# A nanobody interface with a Slackia LysR regulator

The starting design is a nanobody (VHH) whose three binding loops, or CDRs, lie across a patch of helices, strands and loop on a LysR family transcriptional regulator from Slackia.

Target sequence: MNTEHLRYFITTVETSSYAEAARILFITPEGVSKAIKTLEKDYGVPLFEKDGRNIRPTQNGLCFYRKAKQLADGLIDMREWSKNVKQGIRQDE

Starting design: QVQLQESGGGLVQAGGSLKLSCTASGLTDSILILGWFRQIARKKREFVASINVLNGRTNYLDSVKGRFIISRDDAKNTLYLQMNSLKPEDTAVYYCAAGEYPNGWDDESIYKYWGQGTQVTVSS

Folding the sequences together gives this model.
Amino acid sequence: MNTEHLRYFITTVETSSYAEAARILFITPEGVSKAIKTLEKDYGVPLFEKDGRNIRPTQNGLCFYRKAKQLADGLIDMREWSKNVKQGIRQDE
Amino acid sequence: QVQLQESGGGLVQAGGSLKLSCTASGLTDSILILGWFRQIARKKREFVASINVLNGRTNYLDSVKGRFIISRDDAKNTLYLQMNSLKPEDTAVYYCAAGEYPNGWDDESIYKYWGQGTQVTVSS
Repeated sequence: MNTEHLRYFITTVETSSYAEAARILFITPEGVSKAIKTLEKDYGVPLFEKDGRNIRPTQNGLCFYRKAKQLADGLIDMREWSKNVKQGIRQDE
Repeated sequence: QVQLQESGGGLVQAGGSLKLSCTASGLTDSILILGWFRQIARKKREFVASINVLNGRTNYLDSVKGRFIISRDDAKNTLYLQMNSLKPEDTAVYYCAAGEYPNGWDDESIYKYWGQGTQVTVSS
């Protein structure tokens, strides 16, 4: 699982727009769409559906979002933990 | 069924403050954006503020930025609008609204459910 693809997915759910997600992420809408297709292929379920000209997350997409958000928050916590360790190690030298 | 009910409106002197509340019942997982709109007499309803249900991102009408604060309390299913430094041009009927699409947050057509409105009157 690519953590960058999770970030792209999270942003796309929160905006319900490939174009807006791409703008926030500083990538192309094609890059966002490709990352989402890879996740859908890996898990075998659609995560978005079309609603006219708009997109919206499916029920599975919302469930996946909640799990992906927990993982993303955990990764942030690990990075903050490592910064605290480096500060403590440096200070003990 | 989704039902929205505003409260907290009233008469206030210019420079004063009010806090509006909107209680919601029947919200589903499909509701992803909450907002406040207002209707000034003889004008179309205009966007005031919104909050994204998933990440808490807020957006404001330029003329209310820094004076109005949108917030929510998930435990109470309540949306708030804290209105500070009120001006006579803020006089309007204020509506809370709920929608399924966070994109287009200032477009009233995205919002599917509406309250009945609460009057705010700011005297000079």

Numbering is sequential along each chain and follows no antibody scheme. Nothing here is measured: the structures are computed, and each edit's effect is inferred from how favorable the predicted interface appears.

In CDR1, D29 forms a salt bridge with target R66, and L32 rests on target P57. CDR2 gathers around target E14: N52 hydrogen-bonds to its backbone and N55 to its side chain, while L54 lies against target V13, E14 and Y65. In CDR3, E100 pairs with target R56, Y101 hydrogen-bonds to target D51, and P102 and N103 follow the target from T15 to S17.

## CDR3 on the strands, CDR1 and CDR2 on the helices

The first variant combines Y101M and N103Y and scores below the starting design, which is the current lead. In the lead, Y101 contacts target D51 and N54, and N103 shares a main-chain hydrogen bond with target T15. Methionine lacks the hydroxyl that suits D51, but the variant cannot be placed reliably, and either edit could be responsible.

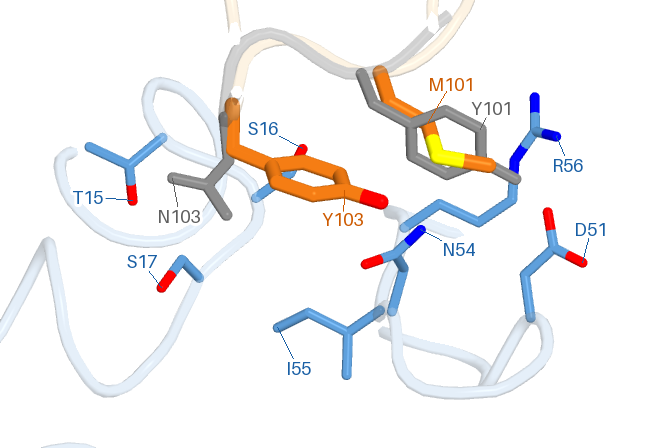
Y101M and N103Y, laid onto the earlier pose near target T15, D51 and N54, with old side chains gray, new ones orange and target residues blue. Here and below, any dashes link polar atoms that lie close in one sampled model; the text follows the consensus of the predictions, so the two can differ.

D29G with Y101F is expected to reduce affinity. Glycine gives up the charge that meets target R66, and phenylalanine keeps the ring without the hydroxyl that meets target D51. Losing these polar groups may explain the result, though the variant's position is uncertain.

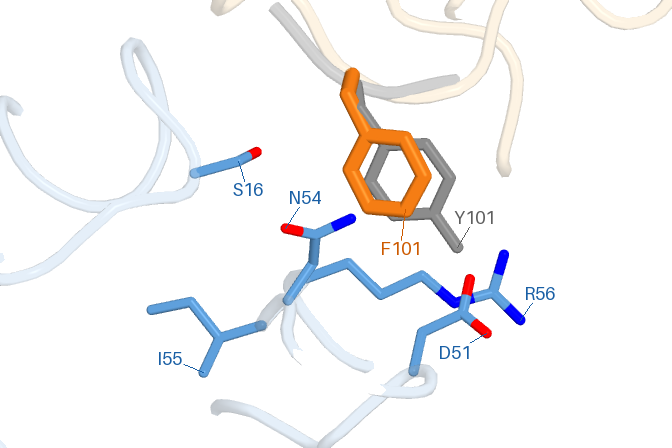
Y101F beside target S16, D51, N54, I55 and R56.

D29I alone leaves computed binding about level and is not kept. The salt bridge to target R66 gives way to a nonpolar contact with target L62. This part of the helix offers both charged and hydrophobic partners, and one interaction apparently substitutes for the other.

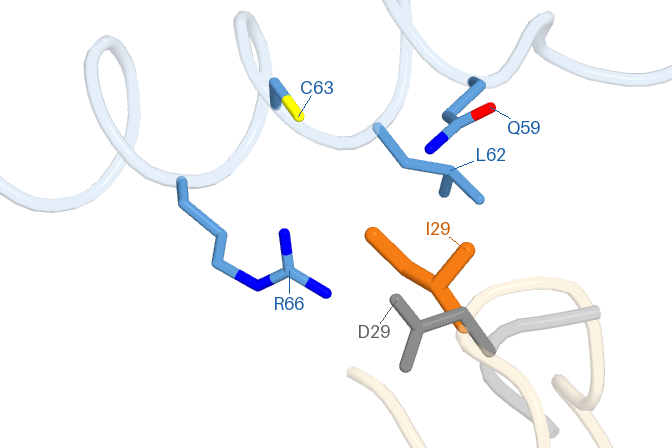
D29I beside target Q59, L62, C63 and R66.

Pairing D29E with N55F brings a predicted loss, with no dependable placement. Glutamate retains the charge that faces target R66, whereas phenylalanine cannot replace the hydrogen bond from N55 to target E14. N55F is the more drastic change chemically, but the pair does not separate their effects.

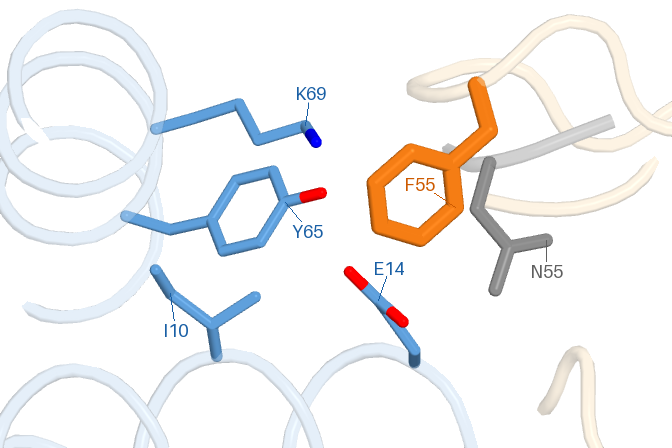
N55F near target I10, E14, Y65 and K69.

R57S with Y101E underperforms in silico, and its contacts are unresolved. In the lead, binder R57 only grazes target I24, while Y101 bonds to target D51. Glutamate would bring a negative charge toward that aspartate, a plausible source of repulsion.

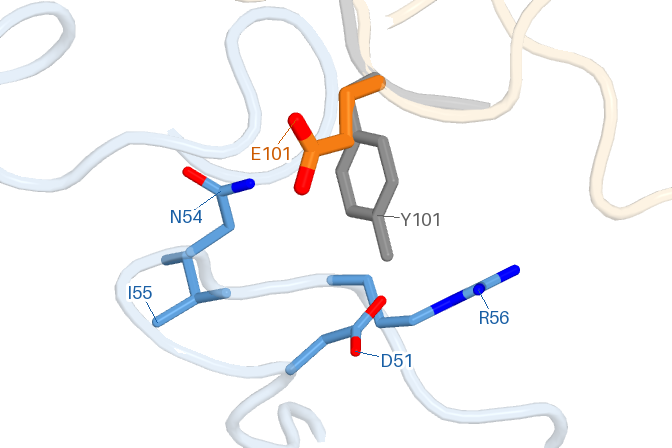
Y101E, laid onto the earlier pose, beside target D51, N54, I55 and R56.

Computed binding also goes down with D29S and N52Q. Serine cannot form the salt bridge to target R66, and glutamine lengthens the amide side chain that reaches the backbone of target E14. Since D29I loses the bridge harmlessly, the added length is suspect, but serine also lacks isoleucine's hydrophobic bulk, and no trustworthy structure settles the matter.

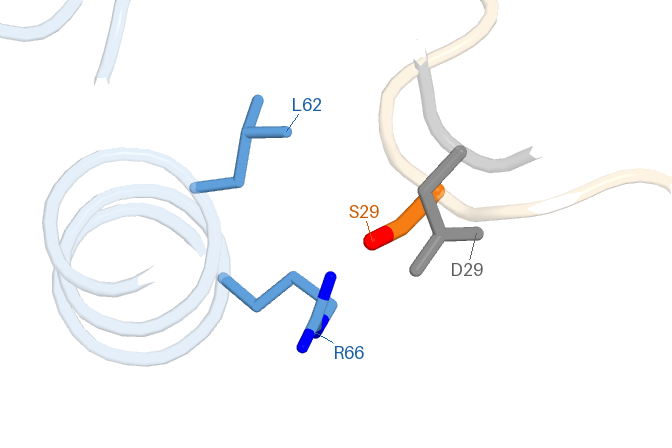
D29S beside target L62 and R66.

## The surfaces around target T15, R56 and Y65

P102A is expected to enhance affinity and becomes the current lead. Proline sits against target T15 and S16; alanine keeps the T15 contact and hydrogen-bonds to S16 through its backbone. Unlike proline, alanine has a backbone NH to donate, which may account for the gain. Its neighbors also add contacts, Y101 with target I55 and N103 with target S16.

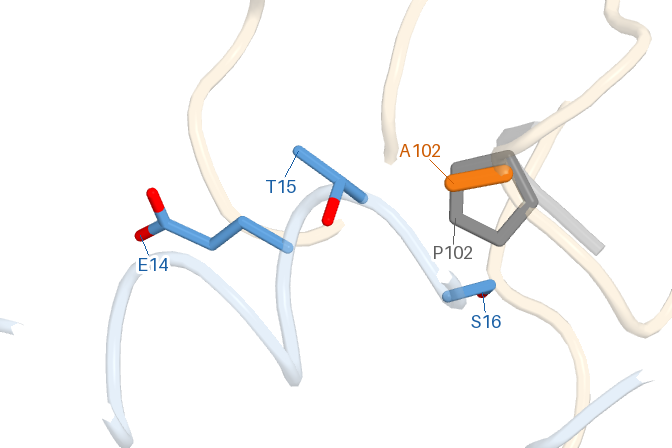
P102A beside target E14, T15 and S16.

Adding S30R and D106Y gives a predicted gain, and both are carried forward. Where serine has no consistent partner, R30 forms a salt bridge with target E49. It also lies along target R56, despite their like charges, and bonds to it through the binder backbone. Binder E100 exchanges its salt bridge with R56 for a backbone hydrogen bond. Position 106 makes no lasting contact before or after, so R30 is the likelier contributor, although it is not tested alone.

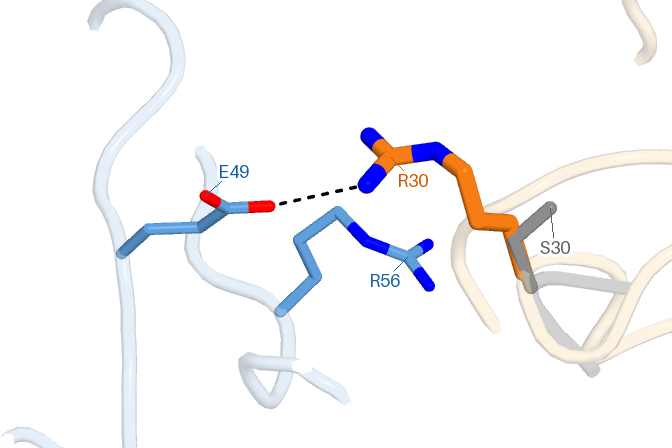
S30R beside target E49 and R56.

E100K with Y101R scores far below the current lead and has no well-defined placement. In the lead, E100 bonds to target R56, and Y101 nestles among target S16, D51, N54, I55 and R56. Two new positive charges near R56 may be repelled, and the aromatic ring is lost as well.

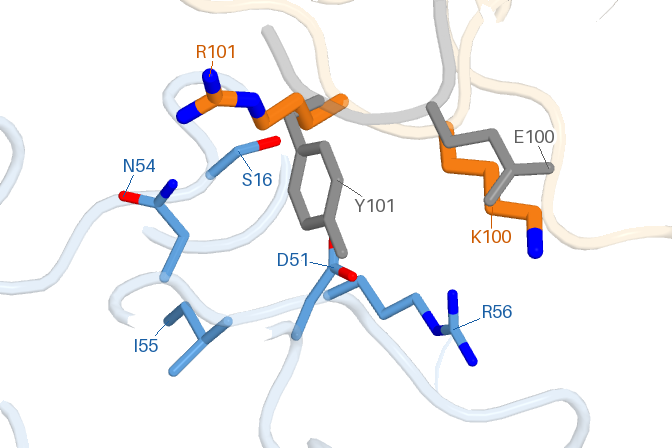
E100K and Y101R near target D51, N54 and R56.

L32I with Y101W lowers predicted affinity. Isoleucine maintains the contact with target P57. Tryptophan occupies much the same site as tyrosine, but hydrogen-bonds to the backbone of target I55 instead of to target D51. Binder R30 and E100 lose their backbone bonds to target R56, and E100 returns to a salt bridge. The larger ring may be shifting its surroundings, though L32I could contribute.

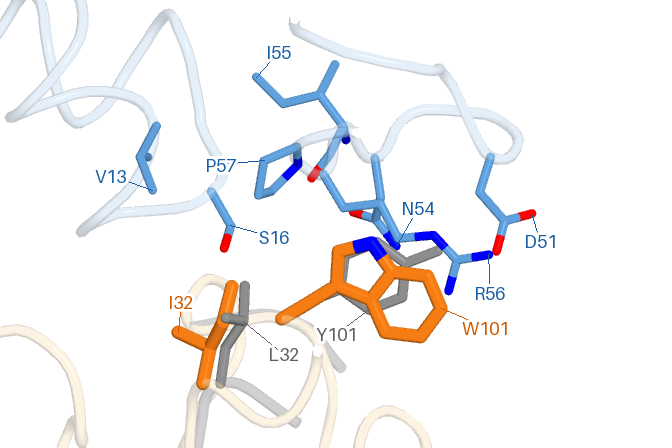
L32I and Y101W near target D51, I55, R56 and P57.

A large predicted loss follows D29P with L54A. D29, which hydrogen-bonds to target Q59 in this lead, becomes a proline that merely brushes target L62. Alanine still meets target E14 but falls short of target V13 and Y65. Nearby, binder N55 loses its bond to E14, L32 moves from target P57 to E14, and R30 trades its backbone bond to target R56 for contacts with P57 and L62. Removing leucine's hydrophobic support could drive this rearrangement, as could stiffening CDR1.

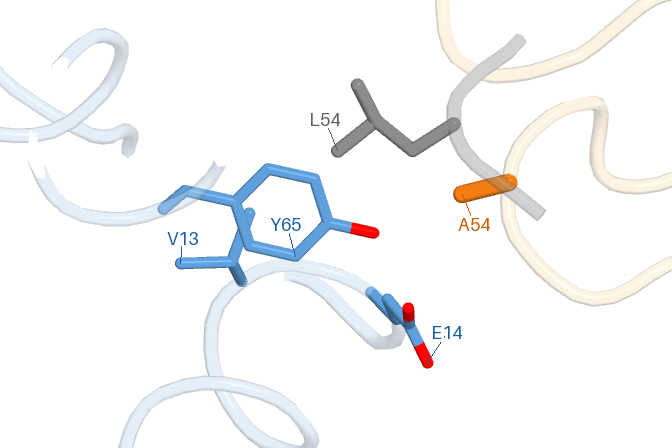
L54A beside target V13, E14 and Y65.

## CDR3 between target N54 and S17

The variant carrying G104E and I110K outperforms the current lead in silico and replaces it. Binder I110 has no regular partner, whereas the long, polar side chain of lysine hydrogen-bonds to target N54. Neither glycine nor glutamate at 104 engages the target consistently. The new bond is a reasonable explanation, but an indirect effect of G104E remains possible.

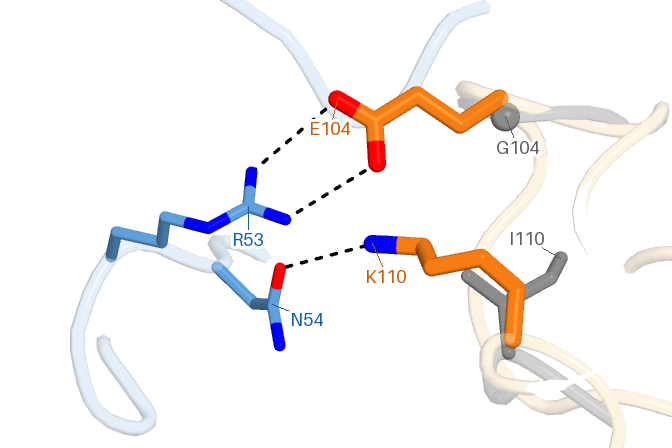
G104E and I110K with target R53 and N54.

With L54Y and Y101V, computed binding drops sharply and the placement becomes uncertain. Tyrosine adds bulk where leucine fits against target V13, E14 and Y65. Valine has neither the ring that covers the target strands nor the hydroxyl for target D51. Both sites may suffer.

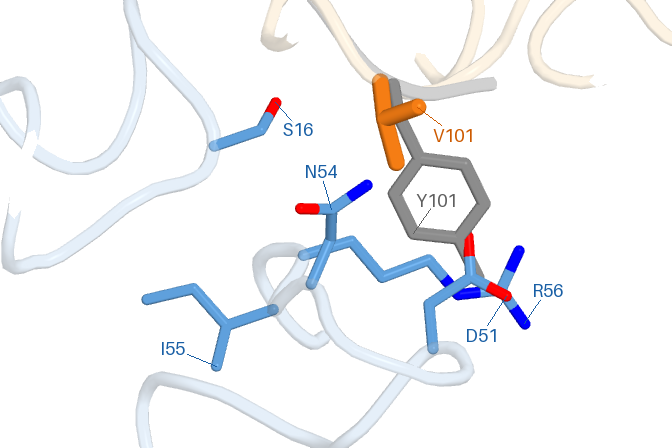
Y101V beside target S16, D51, N54, I55 and R56.

N103H alone is expected to reduce affinity greatly. Histidine preserves the main-chain bond with target T15 and the contact with target S17, and hydrogen-bonds to the backbone of target S16, which asparagine simply leans on. Binder E100 loses its backbone bond to target R56. These modest changes do not explain the size of the loss.

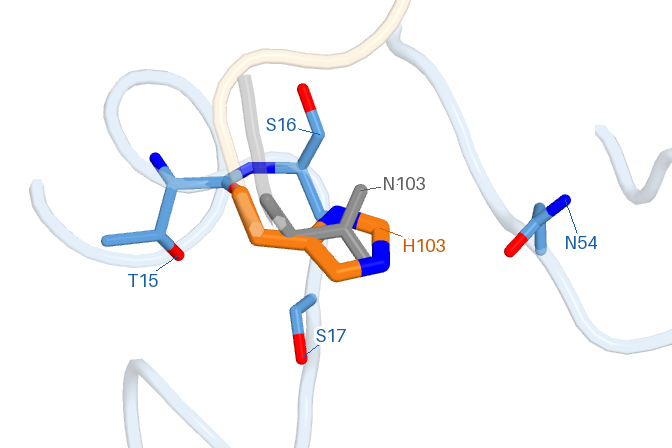
N103H beside target T15, S16, S17 and N54.

## Around target E14 and E49

N55K falls far below the current lead. Lysine still touches target E14, but asparagine's hydrogen bond disappears and no salt bridge to E14 replaces it. Binder R30 and E100 also lose their backbone bonds to target R56, with E100 reverting to charge pairing. A well-positioned donor seems to matter more here than an opposite charge.

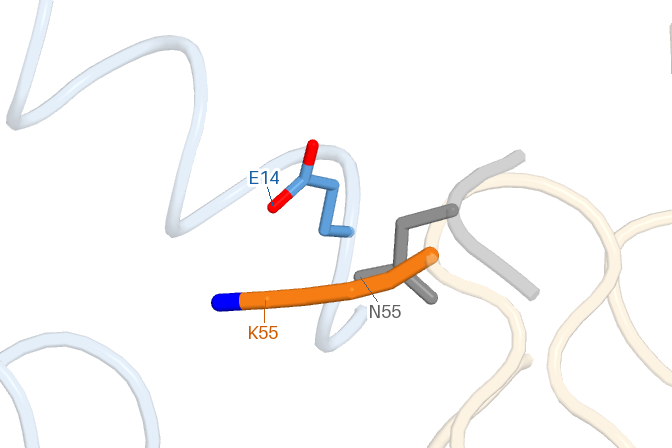
N55K beside target E14.

L54F produces a large predicted loss. Phenylalanine retains leucine's contacts with target V13, E14 and Y65 and also reaches target L62, so the contacts alone offer no explanation. A flat, rigid ring may fit this helical surface less well than a branched aliphatic chain.

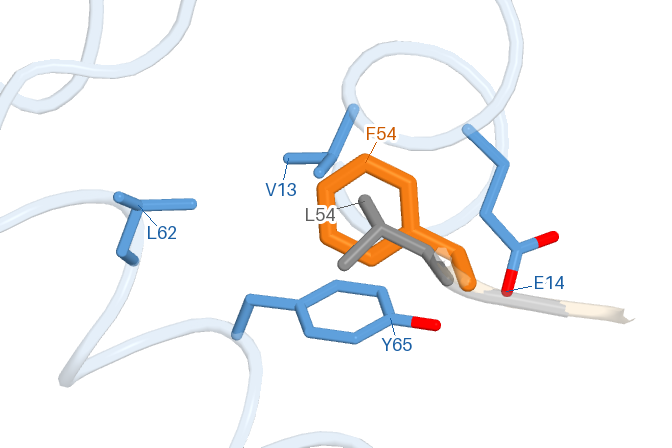
L54F beside target V13, E14, L62 and Y65.

N52L with Y101D underperforms by a wide margin in silico, leaving no credible arrangement to inspect. Leucine's side chain cannot hydrogen-bond to the backbone of target E14, and aspartate replaces the ring with an acid near target D51. Either could be costly.

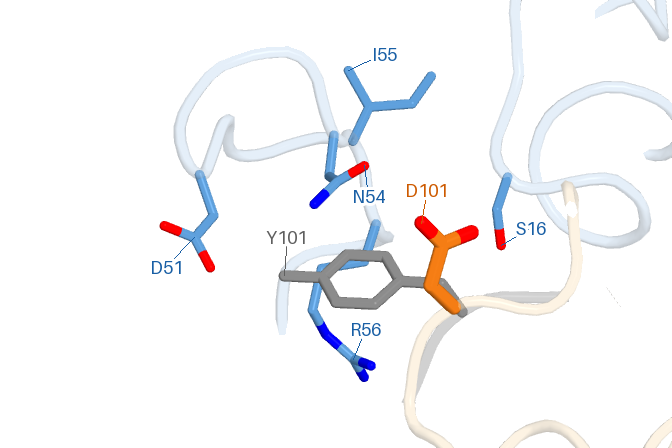
Y101D, laid onto the earlier pose, near target D51, N54 and R56.

Predicted affinity falls steeply with N52S and N103L, and the variant's contacts cannot be assigned. Serine may be too short to reach the backbone of target E14, while leucine would set a nonpolar group against target S16 and S17, where the lead has a polar amide.

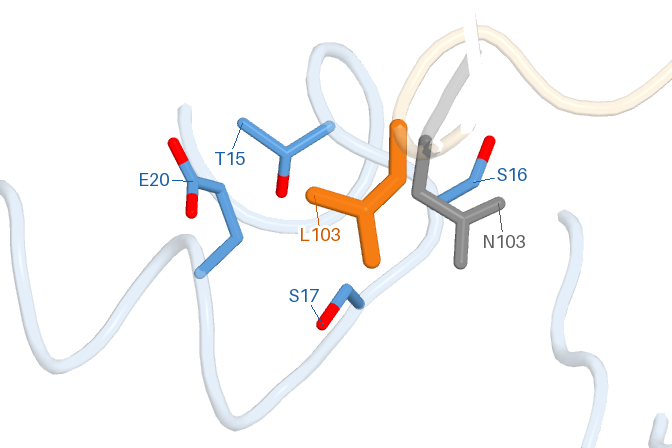
N103L, laid onto the earlier pose, near target T15, S16, S17 and E20.

R30E with N55R scores far below the current lead. Reversing the charge at 30 removes the contacts with target E49 and R56, leaving a hydrogen bond to target Q59. R55 does form a salt bridge with target E14, in place of asparagine's hydrogen bond. Elsewhere, binder R57 approaches the like-charged target R23, and E100 swaps its backbone bond to R56 for a salt bridge. The new charge pairs apparently do not offset what is lost.

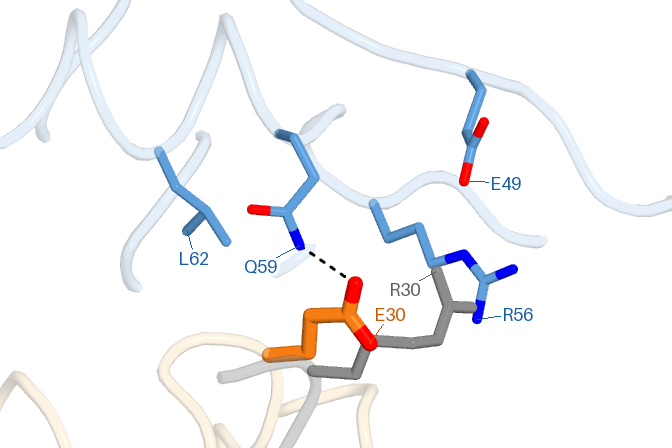
R30E near target E49, R56, Q59 and L62.

## The interface as a whole

The best design carries S30R, P102A, G104E, D106Y and I110K. It scores far above the starting design, and its interface is predicted with moderate confidence.

Final design: QVQLQESGGGLVQAGGSLKLSCTASGLTDRILILGWFRQIARKKREFVASINVLNGRTNYLDSVKGRFIISRDDAKNTLYLQMNSLKPEDTAVYYCAAGEYANEWYDESKYKYWGQGTQVTVSS

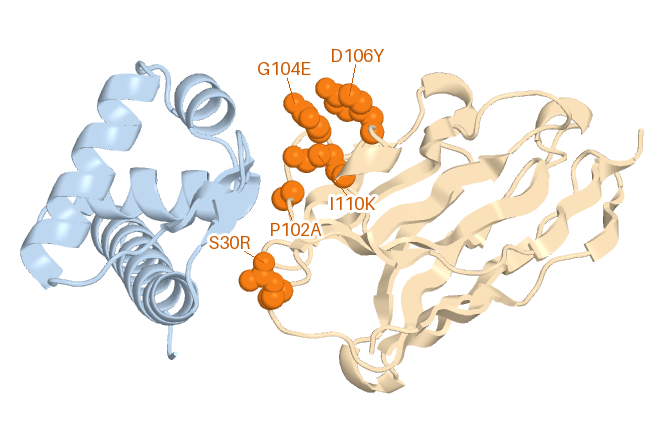
The final complex, with the target pale blue, the binder pale orange and side chains that differ from the start as orange spheres.

Around target E14, the predictions favor compact amides at binder positions 52 and 55, with leucine at 54 against target V13 and Y65. Single edits argue against lysine at 55 and phenylalanine at 54; the case for N52 rests on paired edits.

Along target T15 to S17, they favor alanine over proline at 102, leaving the backbone free to bond, and asparagine at 103. On the strands they favor tyrosine at 101, which supplies both a ring and a hydroxyl for target D51. Every replacement of it accompanies a predicted loss, though always alongside another edit.

At the margins, the preferred design has long basic side chains: arginine at 30 for target E49 and lysine at 110 for target N54, each introduced with a second edit. Position 29 accepts either aspartate or isoleucine. The predictions discourage disturbing the binder's backbone bonds to target R56, putting an acid beside target D51, and replacing a well-placed neutral side chain merely to add bulk or a complementary charge.